Side-chain replacements in a nanobody against a sporulation-control protein

The target is a sporulation-control protein from Bacillales.

Target sequence: MILRKYMSLLGIGSAKIDLILQKDTYKPGEMVHGYFLIKGGTIEQQLKRIECDLVMVDSEADEERIMDTVTILTSTLIESQAANQISLTFRLSDSARPSSETLSYRFKTRLVFSEGVESIDQDAIKIV

Starting nanobody, numbered sequentially along the chain: QVQLVETGGGLVQPGGSLRLSCAASGFTFSSNYMGWARQVPGKGLEWVSYINYSGSTNYQSSVKGRFTISRDNAKSTVYLQMNSLKPEDTAVYYCARVLFAFEGGGYLVALSYWGQGTQVTVSS

Predicted structure:
């Protein structure tokens, strides 16, 4: 018990998150539909929030910019080894620049627990 | 571009009142749920209240009966009337668009388009 809790505070055996999207290619202004799939780790963890950022990566400028963020505040308890699904909808900006060889987009997702441990996932999309 | 600007924070004694305002632009205000969240020192971020596009309201249990959320679609503005303020209400209050929310055995409130926040301090 104590060793597992200590390892979970370090992120070892912590719950994992994956963003499941209906598709990977979108137009500016379009609604993105999907869900978070959360798989419980080795111990029970109290979920505090999910943060999901749409990040634009400009490889020529070597920079990242957060275009928009969705924050989900929740009291969900993630039981050990359990699966949970939480719906996501996200509207892309009408003025979003299309993806190119030097401009790409991804969702960067963080799962934050009461113990301060985080789980991170990234999912690329294309804007045409 | 989307912009939310909160005003109305300040220092107030316990039992006092404050009214927060949030002016919104850059999206269709009348078609969206709006809400308030707060960053509480030592406790983190928590939702406070939300209001749907037709005026139906929901409140976190700790503020229910003391806080009232309202909206003025013509002015694209959401308000939070805070009465009977307590020291534990001290926080930075944020206005946000609510993408979806539900309650039942727990809560889930999805927020986007955050303002910069306004400080509310309740202290004698």
């Amino acid at each position: 018990m104590i060793l597992r809790k200590y390892m979970s505070l370090l992120g070892i055996g912590s719950a994992k998150i994956d963003l499941i999207l209906q598709k990977d290619t979108y137009k500016p202004g379009e609604m993105v539909h999907g869900y978070f799939l959360i798989k419980g780790g080795t111990i029970e963890q109290q979920l505090k929030r999910i943060e999901c950022d749409l990040v634009m990566v400009d490889s020529e400028a070597d920079e990242e910019r957060i275009m928009d963020t969705v924050t989900i505040l929740t009291s969900t308890l993630i039981e050990s080894q359990a699966a949970n699904q939480i719906s996501l909808t996200f509207r892309l900006s009408d003025s979003a620049r299309p993806s190119s060889e030097t401009l790409s987009y991804r969702f960067k997702t963080r799962l934050v627990f009461s113990e301060g441990v985080e789980s991170i996932d990234q999912d690329a999309i294309k804007i045409v | 571009q989307v912009q939310l600007v909160e005003t109305g924070g300040g220092l107030v004694q316990p039992g006092g009142s404050l009214r927060l305002s949030c002016a919104a632009s850059g999206f269709t205000f009348s078609s969206n749920y709006m809400g308030w969240a707060r960053q509480v020192p030592g406790k983190g971020l928590e939702w406070v209240s939300y209001i749907n596009y037709s005026g139906s309201t929901n409140y976190q249990s700790s503020v229910k009966g003391r806080f009232t959320i309202s909206r003025d679609n013509a002015k694209s503005t959401v308000y939070l009337q805070m009465n009977s303020l307590k020291p534990e209400d001290t926080a930075v209050y944020y206005c946000a668009r609510v993408l979806f929310a539900f309650e039942g055995g727990g809560y889930l409130v999805a927020l986007s388009y955050w303002g910069q926040g306004t400080q509310v301090t309740v202290s004698s």

All structures and binding effects described here are computed predictions, and none has been measured experimentally.

The first mutant carries V109S and A110L in the binder's CDR3 loop, and its predicted binding is far weaker than that of the starting design. Originally, Val109 forms a main-chain hydrogen bond with target Leu73, while Ala110 grazes target Thr71 and Ile72. The mutant has no reliable pose. Serine may support an extended backbone less well than valine, or leucine may crowd the target strand. The starting sequence remains the working design.

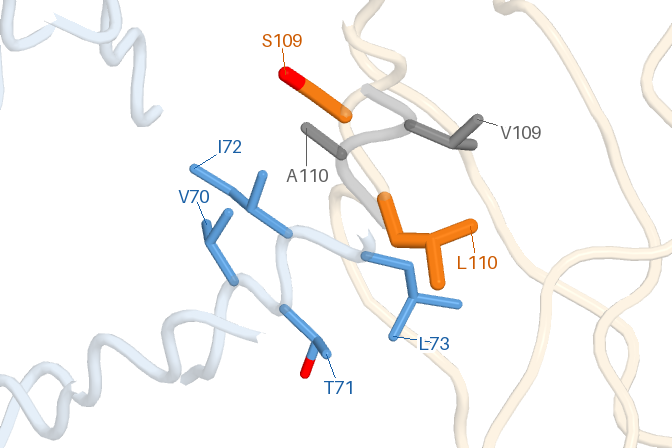
V109S and A110L, overlaid on the earlier pose near target Val70 to Leu73, with old side chains gray, new ones orange and target residues blue. Throughout, dashed lines are the polar contacts of just the one model drawn; the text counts only contacts that most of the models share.

With Y53S in CDR2 and Y107G in CDR3, predicted affinity decreases. Binder position 53 makes no lasting contact in either form. Tyr107 lies against target Leu73, Thr74 and Ser75, with backbone hydrogen bonds to the latter two, whereas glycine keeps only the bond to Thr74. These losses probably outweigh a new contact between binder Trp47 and target Leu73.

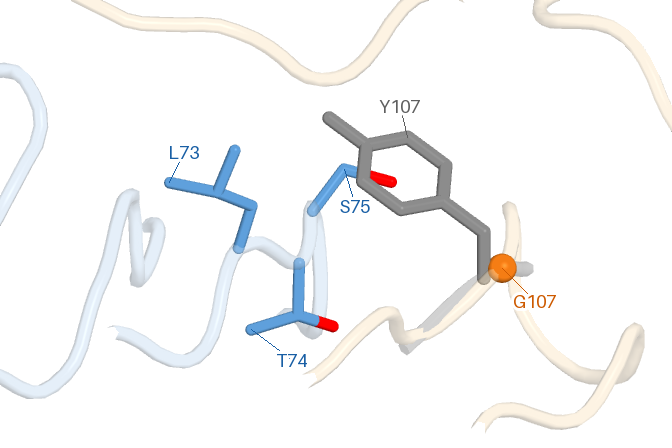
Y107G beside target Leu73, Thr74 and Ser75.

The mutant combining N58Y and Y107D is far inferior by the score. Asn58, in CDR2, has no stable contact to lose, but aspartate at 107 substitutes a short, charged group for the ring lying on target Leu73 to Ser75. That may explain why the binder cannot be placed with confidence.

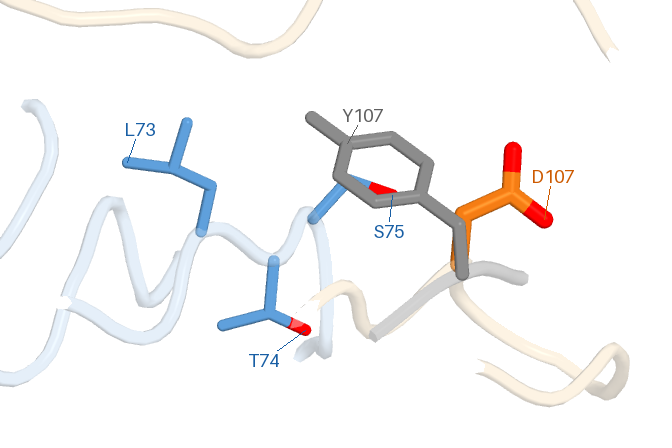
Y107D beside target Leu73, Thr74 and Ser75.

A110F with S112N, both in CDR3, makes predicted binding much weaker. The original side chains are small: Ala110 skims target Thr71 and Ile72, and Ser112 skims target Thr69 and Val70. No dependable pose emerges, perhaps because larger groups hold the loop away from this strand.

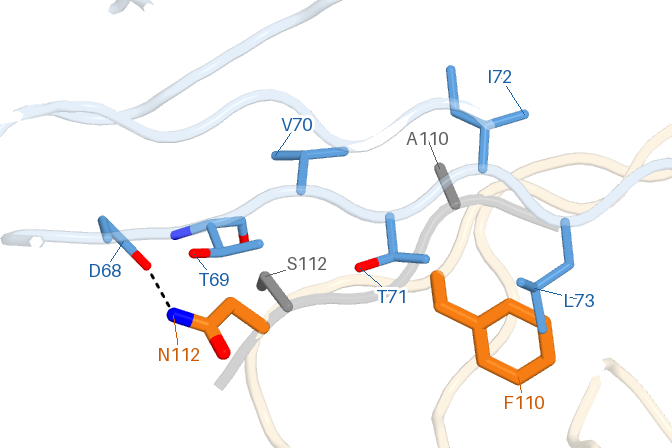
A110F and S112N along target Asp68 to Leu73.

Pairing S54D with Y107D sharply decreases predicted affinity, and the pose is again uncertain. Ser54, in CDR2, makes no regular contact with the target. Since Y107D gives the same result with two different partners, suspicion falls on the aspartate at 107, although it is never tested alone.

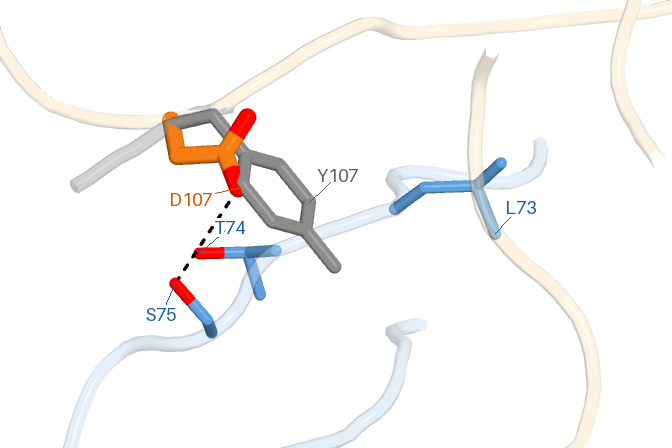
Y107D with the target segment Leu73 to Ser75.

Predicted binding is far weaker for L108N with V109F. In the working design, Leu108 rests on target Ile72, Thr74 and Ile86, and Val109 pairs its backbone with target Leu73. The mutant finds no convincing placement. Polar asparagine is plausibly a poor partner for two isoleucines, though the bulky phenylalanine may contribute.

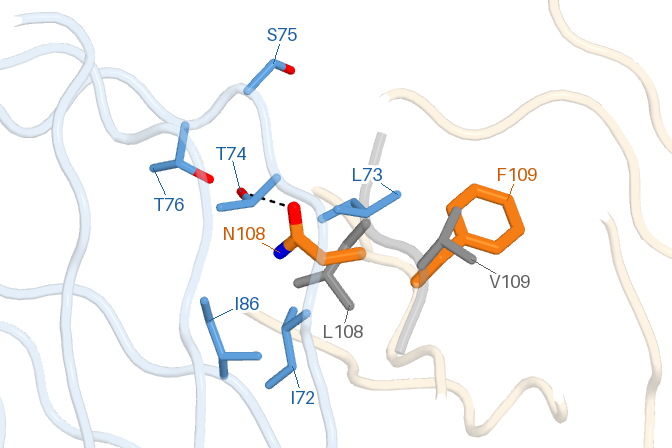
L108N and V109F near target Ile72 to Thr76 and Ile86.

The CDR3 replacements V98T and S112T give a mutant that is greatly inferior by the score. Val98 has no persistent target contact, and Ser112 only brushes target Thr69 and Val70. These contacts do not explain why such modest changes leave the pose unresolved.

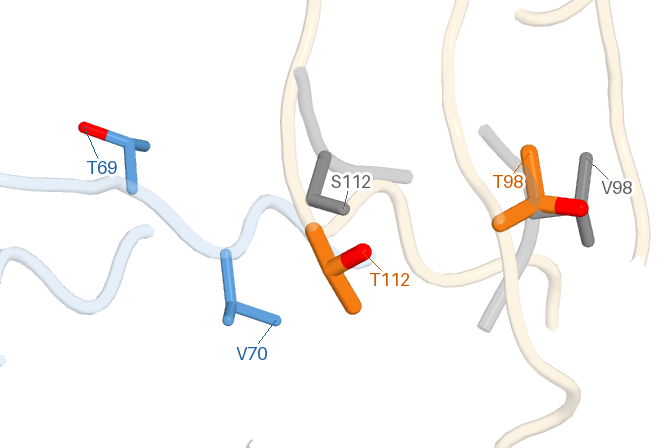
V98T and S112T, with target Thr69 and Val70.

Predicted affinity decreases with G106L and A110Q. Binder Gly106 lightly touches target Ser75, as Ala110 does target Thr71 and Ile72, and the mutant cannot be positioned reliably. Losing glycine's flexibility or fitting a long polar side chain against the strand could each be responsible.

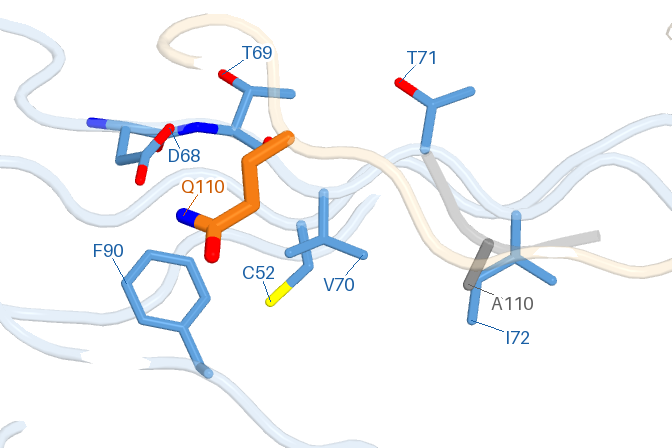
A110Q, overlaid on the earlier pose near target Cys52, Asp68 to Ile72 and Phe90.

F100Q together with Y107Q leaves predicted binding much weaker. Binder Phe100 only just reaches target Ser87, while Tyr107 covers target Leu73 to Ser75. With both rings exchanged for flexible amides, no clear pose remains, possibly because too much packing surface is lost.

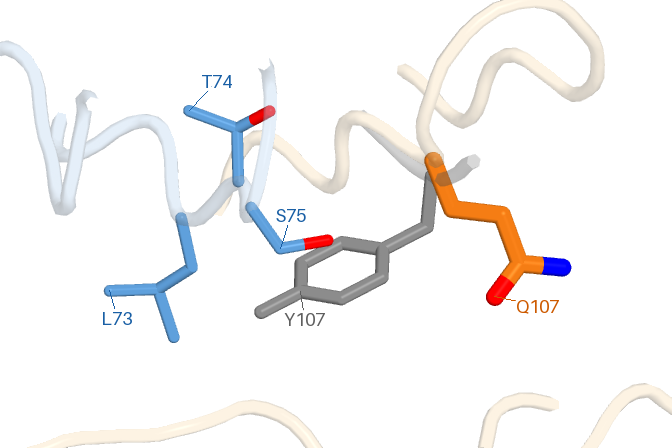
Y107Q beside target Leu73, Thr74 and Ser75.

The mutant with N52L in CDR2 and F102Y in CDR3 is superior by the score and becomes the working design. Binder position 52 has no stable contact before or after. Phe102 has none either, but Tyr102 forms a main-chain hydrogen bond with target Ser87. That bond does not use the added hydroxyl, which suggests that the loop settles differently.

Elsewhere, binder Arg97 gains a salt bridge to target Asp68, Ala101 meets target Ile72, and Glu103 hydrogen-bonds to target Thr76. Binder Tyr107 meanwhile releases target Leu73 and Thr74. Neither replacement can be credited separately.

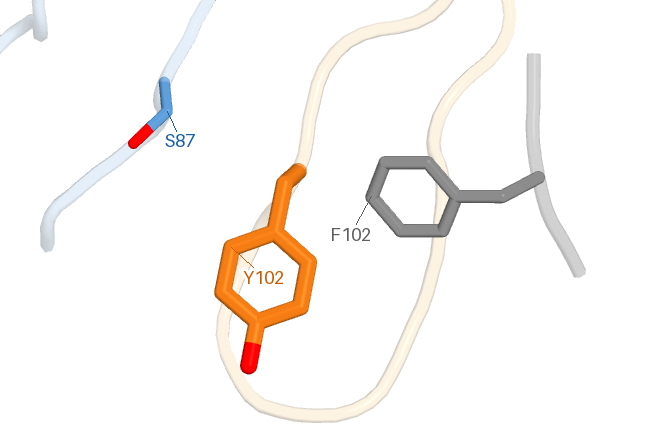
F102Y near target Ser87, with the earlier binder overlaid on the new pose.

Against this new working design, A110W with S112T greatly decreases predicted affinity. Before the change, Ala110 sits against target Ile72, and Ser112 grazes target Asp68 and Thr69. Afterward there is no trustworthy pose. Tryptophan probably cannot fit where a methyl group suffices, although S112T may also be costly.

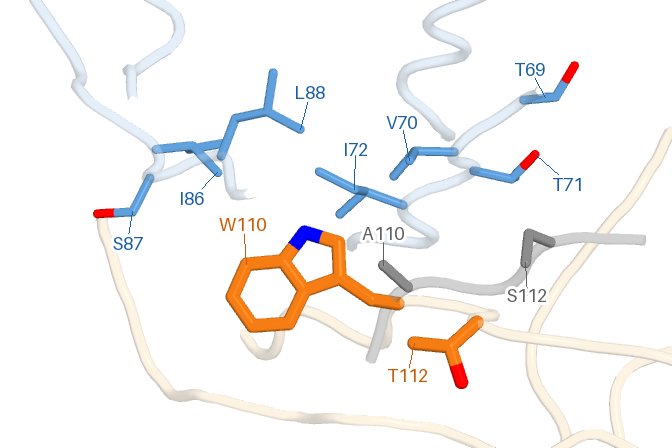
A110W and S112T near target Thr69 to Ile72 and Ile86 to Leu88.

E103L and Y113N, both in CDR3, leave predicted binding essentially unchanged. Leu103 preserves the contact of Glu103 with target Ile86 but loses its hydrogen bond to target Thr76. Asn113 gains a hydrogen bond to target Asp68, which Tyr113 merely brushes. The loss and gain may offset each other, and neither replacement is kept.

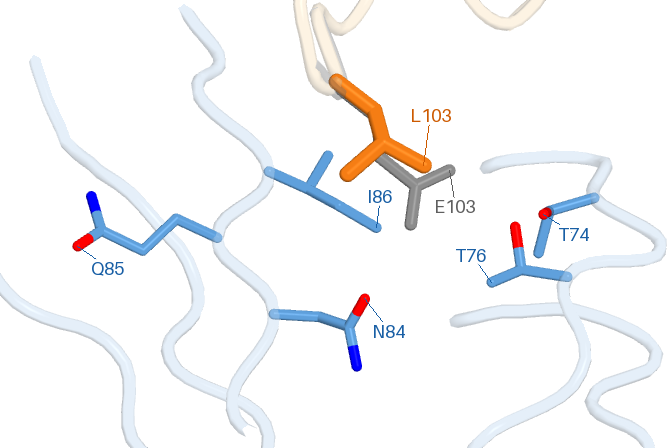
E103L among target Thr74, Thr76 and Asn84 to Ile86.

With A101S and Y113H, the mutant is far inferior by the score. Binder Ala101 normally contacts target Ile72, and Tyr113 lies at the fringe of target Asp68 and Thr69. The pose becomes uncertain, perhaps because a hydroxyl is unfavorable against isoleucine, though an effect of the histidine cannot be excluded.

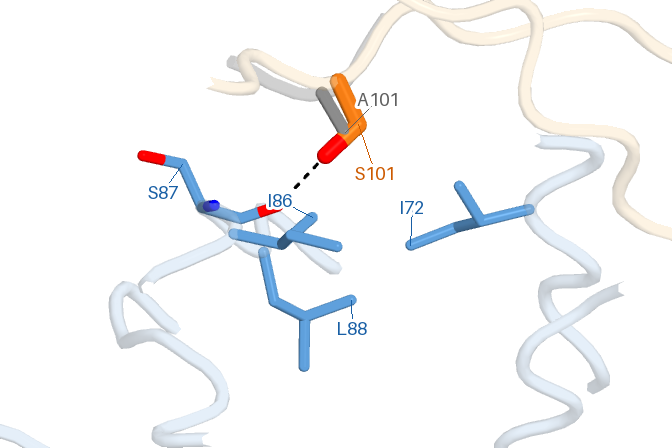
A101S near target Ile72, Ile86, Ser87 and Leu88.

Predicted affinity decreases steeply with A110S and L111Y, and the binder shifts along the target strand. Position 110 trades packing against target Ile72 for a hydrogen bond to target Asp68. Leu111 pairs its backbone with target Thr71 and leans on target Leu73, whereas Tyr111 makes both kinds of contact with target Thr69.

Binder Trp47 and Tyr102 find new partners, but the Arg97 salt bridge, the Ala101 contact with target Ile72 and the Tyr102 bond to target Ser87 disappear. Backbone pairing apparently counts for less when its register displaces the surrounding contacts.

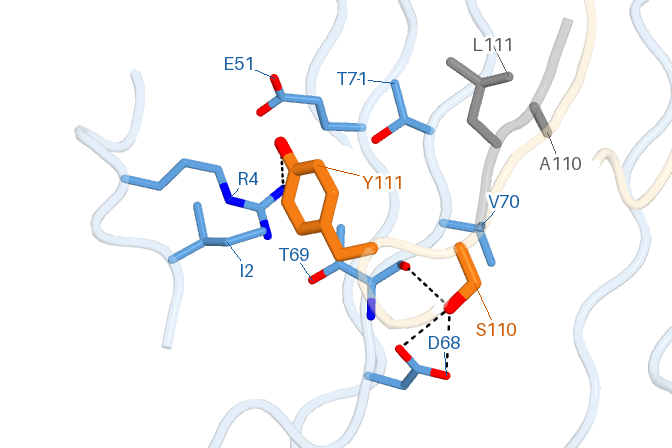
A110S and L111Y near target Glu51 and Asp68 to Thr71, with the earlier binder overlaid on the new pose.

V98T with Y102L gives much weaker predicted binding. Binder Val98 has no regular contact, while Tyr102 bonds to the backbone of target Ser87. Leucine could make that same bond, so the contacts alone do not account for the lack of a reliable pose.

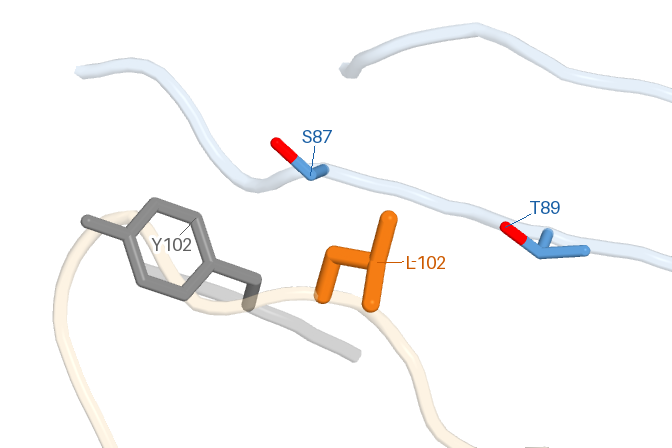
Y102L beside target Ser87 and Thr89.

With Y53S and G106E, predicted affinity increases, and both replacements enter the working design. Neither position contacts the target consistently before or after. However, binder Ser112 now rests on target Val70, and Tyr113 gains a backbone hydrogen bond to target Asp68. The benefit may be indirect, through loop conformation, and cannot be assigned to either replacement. It also suggests that Y107G was the costly partner of Y53S earlier.

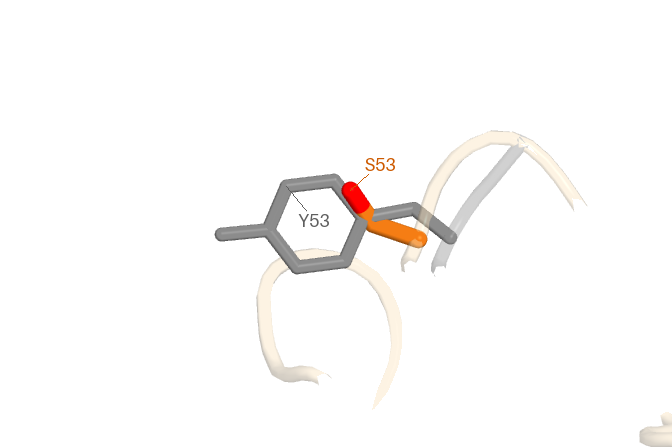
Y53S, with no target residue close enough to be drawn.

The mutant carrying L108R and L111I is far inferior by the score. Ile111 retains leucine's main-chain bond to target Thr71 and its packing against target Leu73. Arg108, however, leaves target Ile72 and Ile86 and only skims target Leu73, Thr74 and Thr76. Binder Ala101 also loses its contact with target Leu88, and Tyr113 its bond to target Asp68. Putting a charge at a hydrophobic contact is the likelier cause.

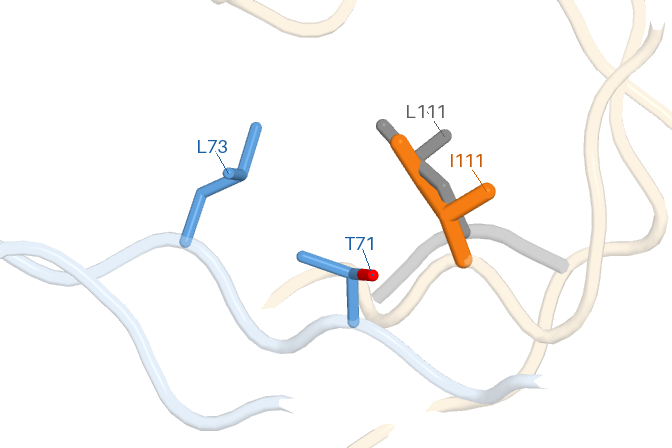
L111I beside target Thr71 and Leu73.

The best design overall carries N52L, Y53S, F102Y and G106E. Its predicted binding is far stronger than that of the starting nanobody, and its interface is modelled with moderate confidence.

Final sequence: QVQLVETGGGLVQPGGSLRLSCAASGFTFSSNYMGWARQVPGKGLEWVSYILSSGSTNYQSSVKGRFTISRDNAKSTVYLQMNSLKPEDTAVYYCARVLFAYEGGEYLVALSYWGQGTQVTVSS

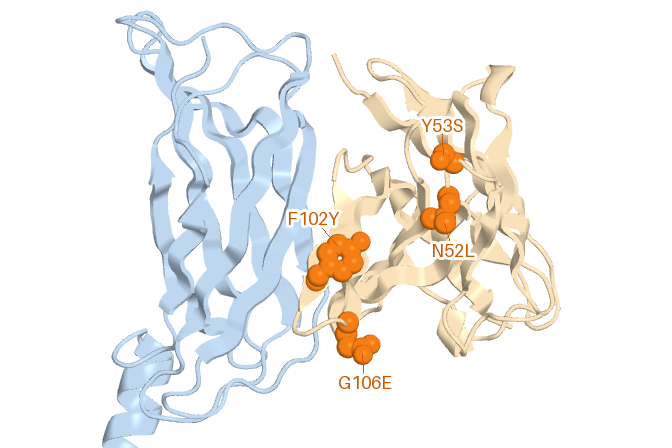
The whole final complex, with the target pale blue, the binder pale orange and the side chains changed by N52L, Y53S, F102Y and G106E as orange spheres.

The predictions favor a binder whose CDR3 pairs with the target's strands, through main-chain bonds from Val109 to target Leu73, Leu111 to target Thr71 and Tyr102 to target Ser87. Nonpolar binder side chains surround these bonds: Leu108 on target Ile72 and Ile86, Leu99 on target Phe90, and Leu111 with framework Leu45 and Trp47 on target Leu73. Framework Trp114 covers target Thr71. At the margins, binder Glu103 hydrogen-bonds to target Thr76 and Asn84 and Tyr113 meets target Asp68, although these two positions tolerate a joint change to leucine and asparagine.

Because every mutant has two replacements, preferences at single positions remain inferences. The predictions favor small, nonpolar alanine at binder positions 101 and 110 against target Ile72, hydrophobic leucine at 108, valine at 98 and 109, and small serine at 112, along with the four retained replacements. They disfavor bulk or polarity at 110, polar or charged groups at 101 and 108, and changes that move the loop out of register with the target strand.